Our target was the SKP1 component POZ domain-containing protein from Caenorhabditis.

The target sequence: MSSEKVYKVETSDKQVFEMNLEDISQSITLSEQVDYLEDRHPHLLLQPIQIPNVNGEIMQLVVKWCYFSRVDCPNTSRWCADFLKILTKNELNGFISAADELIIPSIIHETKYEMMRRVESMTPGLIQSCLEIPGTSGSNGGPNKPKIVVKYRRK

The starting minibinder: GPTKKEIKLAKELLKEIDEHRKELDSIIQDYEDSLGSSDPEKEEKKFHLNLALLIRKLAAVADEVDDNIEDFALYDILIDELFKIYFKIFQVAN

This is the structural model for those sequences.
Amino acid sequence: MSSEKVYKVETSDKQVFEMNLEDISQSITLSEQVDYLEDRHPHLLLQPIQIPNVNGEIMQLVVKWCYFSRVDCPNTSRWCADFLKILTKNELNGFISAADELIIPSIIHETKYEMMRRVESMTPGLIQSCLEIPGTSGSNGGPNKPKIVVKYRRK
Amino acid sequence: GPTKKEIKLAKELLKEIDEHRKELDSIIQDYEDSLGSSDPEKEEKKFHLNLALLIRKLAAVADEVDDNIEDFALYDILIDELFKIYFKIFQVAN
């Protein structure tokens, strides 16, 4: 049986997630709550810590990030970038919002560059939208949009 | 610590970023004011063109930050201010 301490966190939609101390340590908000409760009210840690502005769908992304981003291996940087690239617009927005509430510096840092990449990659579509003549969109043979090589700006 | 050259450039870039933020607010306001126009397709094309041009200006500022700002704290300040504009563009563009 593992001796690793696990903390429970409950989302706005009542989903419960388990995080060890290494996961918790990535969140300033959760770290401060755990430190306070361990010191002052340890009996309250028998119940999940409440995070009322994060839903379970987004929290699942947060917990996955906290686990995989802390592994120090040659592919960790690439994992973070690839993880963000596949998120939908709504997922990315929710992920950023949750990171702001939980103050997770790694998410806050990496999502800035993904957002900038996405916005900069919108330029060809916006220009093409300006040039399209109404009623000319093809029903067969999709448009061949030039691919912009967008700089990933992570420092 | 950042060099005097870096501090001077950062002040100039922050001013430029603020001008771009105001430009975005104007682009959005002009589009919102155009709702109900006799030619909504024209207004949407103008909105998209103005966004594309602004994105290119923002990218140029980001390139200057990447190229010339080595101090991490100063870099983070500049990126944070740019990000606020990028995020707002992301919200208003589909």

Every structure and outcome here was computed rather than measured, so any effect on binding could be mistaken.

The first design changed the binder's valine 65 to leucine, in helix 2, and phenylalanine 90 to isoleucine, in helix 3. Val65 had no steady contact, while Phe90 lay against the target's Lys89, Asn93, Met115, Arg118 and Val119, its backbone hydrogen-bonding to Lys89. Swapping in the pair was predicted to leave a far weaker binder. Leu65 made no lasting contact either, and Ile90 kept only Met115 and Val119. Losing the broad ring was the likely cost, though the swaps came together. The starting design remained our template, the best so far.

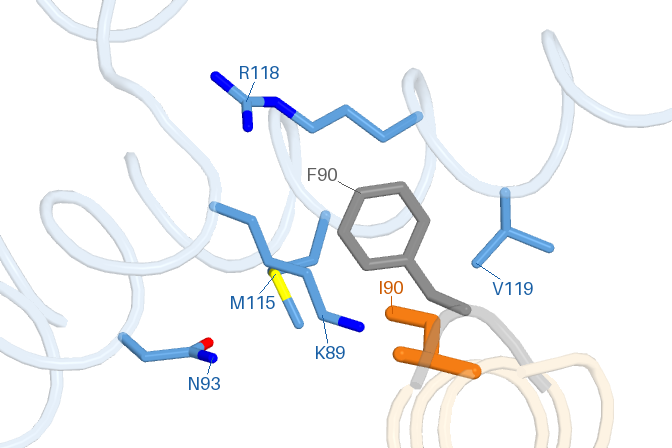
Phenylalanine 90 to isoleucine beside target Lys89, Met115 and Arg118, with the old side chain gray, the new one orange and target residues blue. Only one of the repeated predictions is pictured each time, with dashes for its possible hydrogen bonds; the text follows the consensus of the predictions, so the two can differ.

Next came phenylalanine 83 to leucine, in helix 3, where the ring had rested on the target's Lys112 and Met115. Following this swap, the target was expected to be bound far worse than by the template. Leu83 kept Lys112 but traded Met115 for Met116, and the binder's Ala59 lost touch with target Glu120. The smaller side chain probably let the helices settle differently.

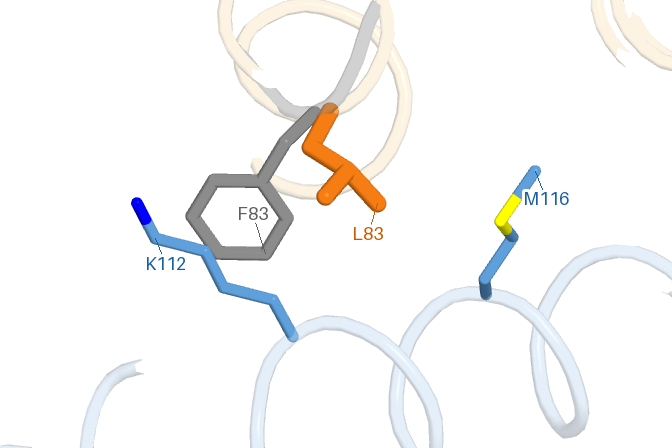
Phenylalanine 83 to leucine near target Lys112 and Met116, with the old binder laid onto the new pose.

The third design took arginine 56 to phenylalanine, in helix 2, and glutamine 91 to arginine, in helix 3. Arg56 had leaned on the target's Thr123, and Gln91 had hydrogen-bonded to its Asn93. Adding these swaps made little difference to predicted binding. Phe56 reached target Ile127 and Ile148, while Arg91 only grazed Lys89. Gains and losses may have cancelled, or both positions may have been tolerant. We kept the template.

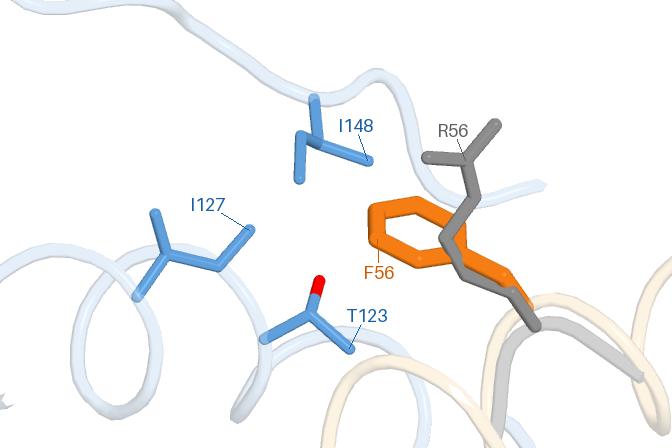
Arginine 56 to phenylalanine among target Thr123, Ile127 and Ile148.

Then came tyrosine 86 to tryptophan with phenylalanine 90 to leucine, both in helix 3. Tyr86 had covered the target's Met116, Val119 and Glu120 and hydrogen-bonded to Glu120, while Phe90 held its patch around Met115 and Arg118. Swapping these in gave a far weaker binder in the prediction. No reliable pose emerged, so we had no new contacts to read. Tryptophan may have been too bulky, leucine too small, or both.

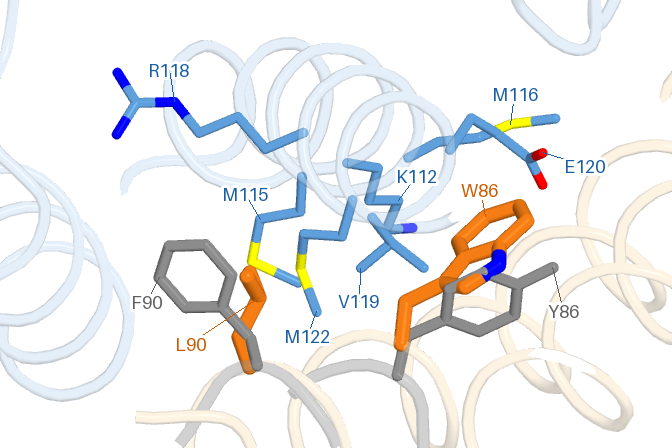
Tyrosine 86 to tryptophan and phenylalanine 90 to leucine, with target Met115, Met116, Arg118, Val119 and Glu120.

The fifth design combined arginine 56 to isoleucine with phenylalanine 90 to tyrosine. Arg56 had touched the target's Thr123, and Phe90 its patch from Lys89 to Val119. Following the pair, the target was predicted to be bound better than by the template. Ile56 stayed on Thr123, while Tyr90 still lay against Lys89, Met115, Arg118 and Val119 and added a hydrogen bond to Arg118. A ring with a polar tip plausibly suited that partly greasy, partly charged surface, but Ile56 could have contributed too. This became the template, with both swaps carried forward.

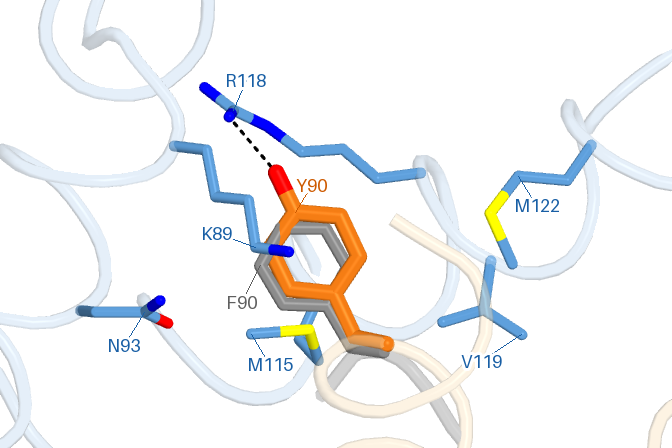
Phenylalanine 90 to tyrosine beside target Lys89, Met115, Arg118 and Val119.

The sixth design changed tyrosine 86 to valine and phenylalanine 87 to leucine. Tyr86 had spanned the target's Met116, Val119 and Glu120, and its helix 3 neighbor Phe87 had touched target Ile96 and Met115. Adding these made computed binding far weaker. The binder found no dependable pose. Shrinking two adjacent rings presumably removed much hydrophobic cover, along with the hydroxyl that bonded to Glu120.

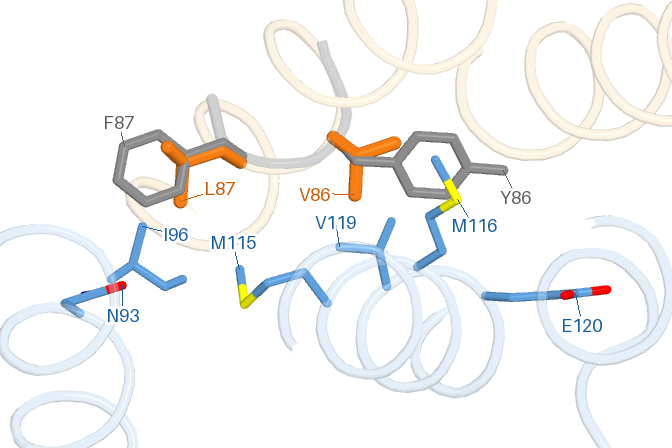
Tyrosine 86 to valine and phenylalanine 87 to leucine, facing target Ile96, Met115, Met116, Val119 and Glu120.

Next were isoleucine 55 to glutamine, in helix 2, and tyrosine 86 to lysine. Both old residues had pressed on the target's Val119 and Glu120. Swapping them was expected to leave a far weaker binder. Again the pose was unresolved. Lysine could in principle have paired with Glu120, but two polar side chains were probably poor company for Val119. We could not divide the blame between them.

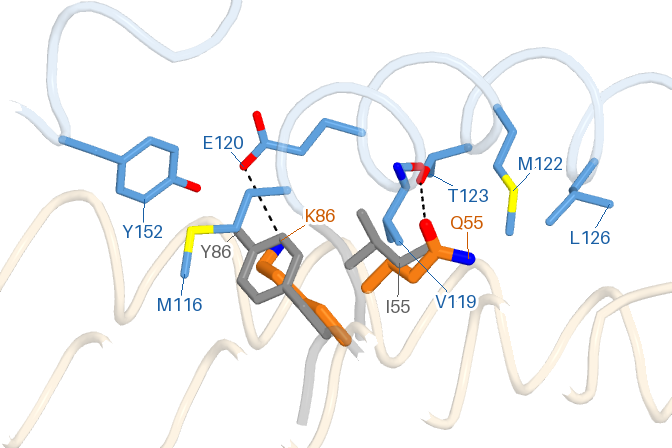
Isoleucine 55 to glutamine and tyrosine 86 to lysine near target Met116, Val119 and Glu120.

The eighth design took alanine 52 to glutamine, in helix 2, and aspartate 80 to glutamine, in helix 3. Ala52 had nestled against the target's Leu126 and Ile127, and Asp80 had formed a salt bridge with its Lys112. Following these swaps, the target was modelled as bound far worse than by the template. Gln52 touched Thr123 and Leu126, and Gln80 hydrogen-bonded to Lys112. Nearby, the binder's Lys45 left target Cys130, and its His48 lost a hydrogen bond to target Ser129. That suggested the longer residue at 52 had pried this stretch of helix away, though the lost salt bridge was also a suspect.

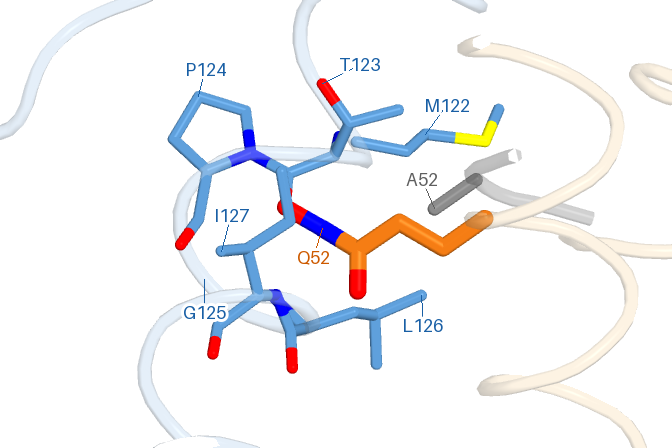
Alanine 52 to glutamine beside target Thr123, Leu126 and Ile127.

Then we had tyrosine 90 to leucine on its own. The tyrosine had touched the target's Lys89, Met115, Arg118 and Val119, with a hydrogen bond to Arg118. Adding this swap made predicted binding far weaker. Leu90 retained just Met115 and Val119, as isoleucine had, and the binder's Phe87 and Gln91 lost target Ile96 and Asn93, respectively. Hydrophobicity alone was apparently insufficient: the ring seemed to steady this whole end of the helix.

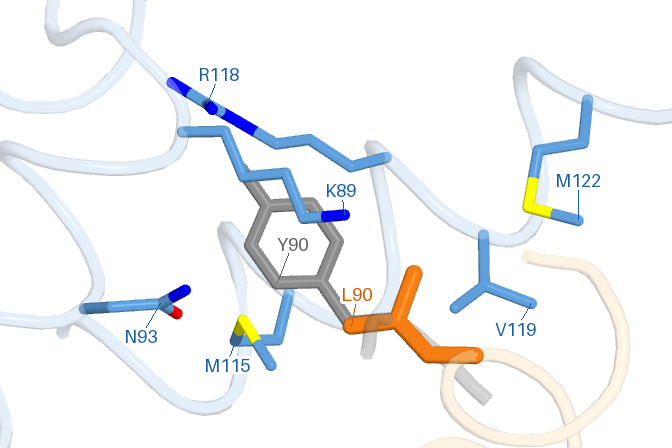
Tyrosine 90 to leucine among target Lys89, Met115, Arg118 and Val119.

The tenth design changed glutamate 44 to lysine, at a helix 2 position with no steady target contact. Swapping in lysine was predicted to leave a stronger binder. Lys44 had no steady partner either, so the contacts did not explain the gain. Reversing the charge might have altered longer-range electrostatics or the binder's own helix. This design became the template.

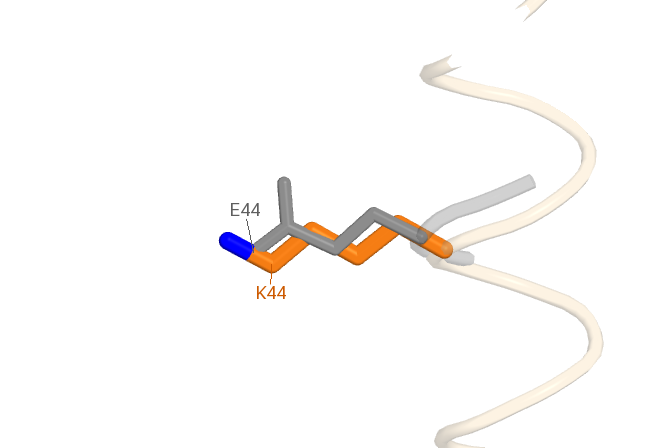
Glutamate 44 to lysine, with no target residue close enough to draw.

Next was phenylalanine 87 to valine, where the ring had bridged the target's Ile96 and Met115. Following the swap, the target was expected to be bound worse than by the template. Val87 reached only Met115, and the binder's Gln91 lost its hydrogen bond to target Asn93. Valine was probably too short to span the two hydrophobic residues.

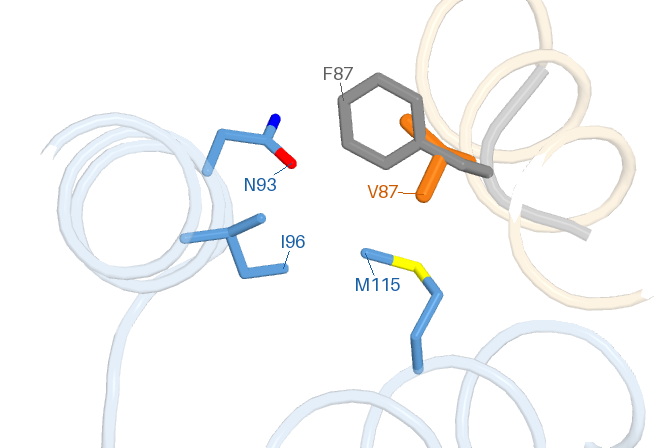
Phenylalanine 87 to valine near target Asn93, Ile96 and Met115.

The twelfth design revisited aspartate 80 to glutamine, this time alone, at the salt bridge to the target's Lys112. Adding it left predicted binding about the same. Gln80 hydrogen-bonded to Lys112, so a neutral polar partner seemed sufficient. That pointed to Gln52 as the likelier cause of the eighth design's decline. The template kept its aspartate.

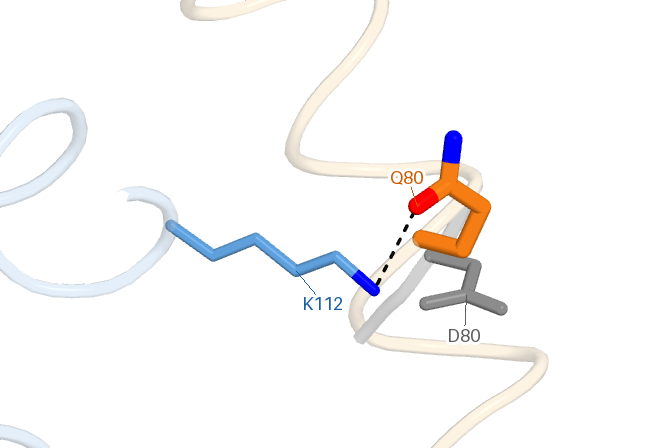
Aspartate 80 to glutamine beside target Lys112.

Then came glutamine 91 to asparagine, shortening the side chain that hydrogen-bonded to the target's Asn93. Swapping it in was predicted to leave a roughly equal binder. Asn91 made the same bond, and the binder's Phe83 picked up target Ile96. Either amide apparently served, and we retained glutamine.

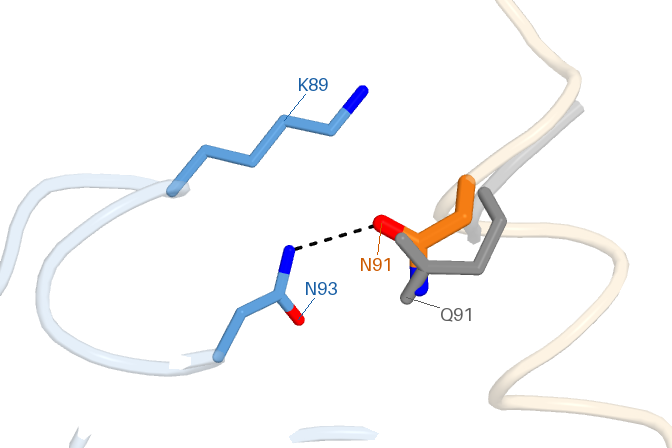
Glutamine 91 to asparagine near target Lys89 and Asn93.

The fourteenth design took tyrosine 90 to lysine, replacing the ring that lay between the target's Lys89, Met115, Arg118 and Val119. Following this swap, the target was computed to be bound far worse than by the template. No trustworthy pose was found. Lysine lacked the flat aromatic face, and its charge would likely have been repelled by Lys89 and Arg118.

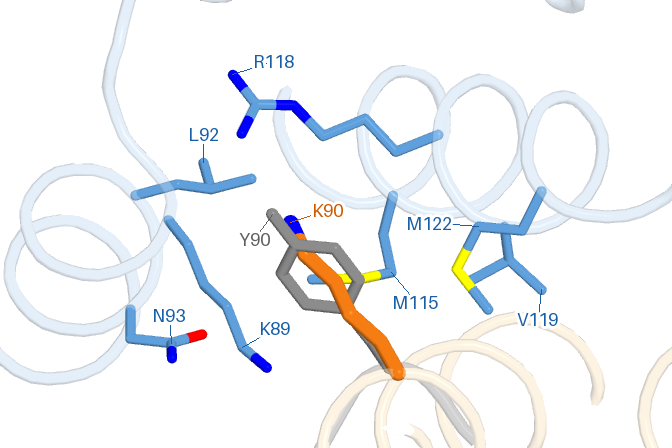
Tyrosine 90 to lysine near target Lys89, Met115 and Arg118, with the variant laid onto the earlier design's pose.

Another design changed alanine 62 to serine, in helix 2, where the methyl group had touched the target's Arg153. Adding serine made predicted binding weaker. Ser62 held no steady contact. Its hydroxyl perhaps suited that small packing site less well, and serine also supports a helix less than alanine does.

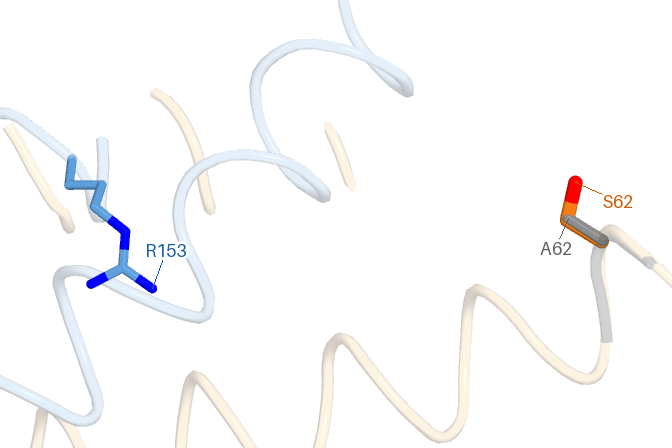
Alanine 62 to serine beside target Arg153.

The best design overall was therefore the tenth, carrying glutamate 44 to lysine, arginine 56 to isoleucine and phenylalanine 90 to tyrosine. It was predicted to bind far better than the start, with a confidently modelled interface.

Its sequence: GPTKKEIKLAKELLKEIDEHRKELDSIIQDYEDSLGSSDPEKEKKKFHLNLALLIIKLAAVADEVDDNIEDFALYDILIDELFKIYFKIYQVAN

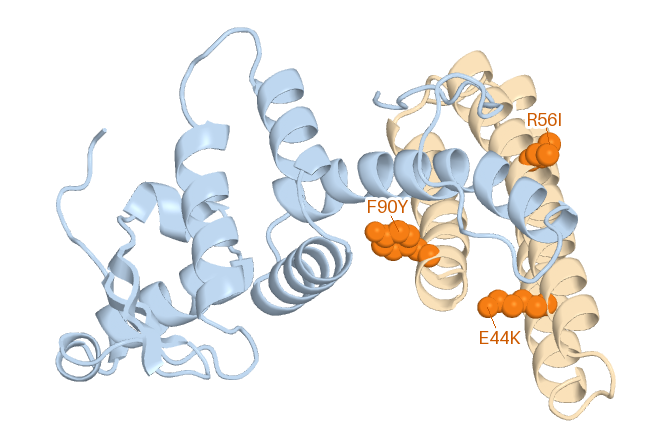
The final complex, with the target pale blue, the binder pale orange and the side chains that differ from the start as orange spheres.

So what did this target want? The predictions favored a row of aromatic residues on the binder's helix 3, covering the target's Met115, Met116 and Val119. Phenylalanine suited positions 83 and 87, and the best design had tyrosines at 86 and 90, hydrogen-bonding to target Glu120 and Arg118. Every design that replaced Tyr86 fared badly, though each carried a second swap.

On helix 2, the predictions favored small alanines at 52 and 62, facing target Leu126 and Arg153. The best design also had isoleucines at 55 and 56, neither tested alone, and lysine at 44, which helped for no visible reason. Positions 80 and 91 were more forgiving, accepting other polar partners for target Lys112 and Asn93. The changes to avoid were trading the rings for aliphatic side chains, putting lysine at 90 and, probably, crowding position 52.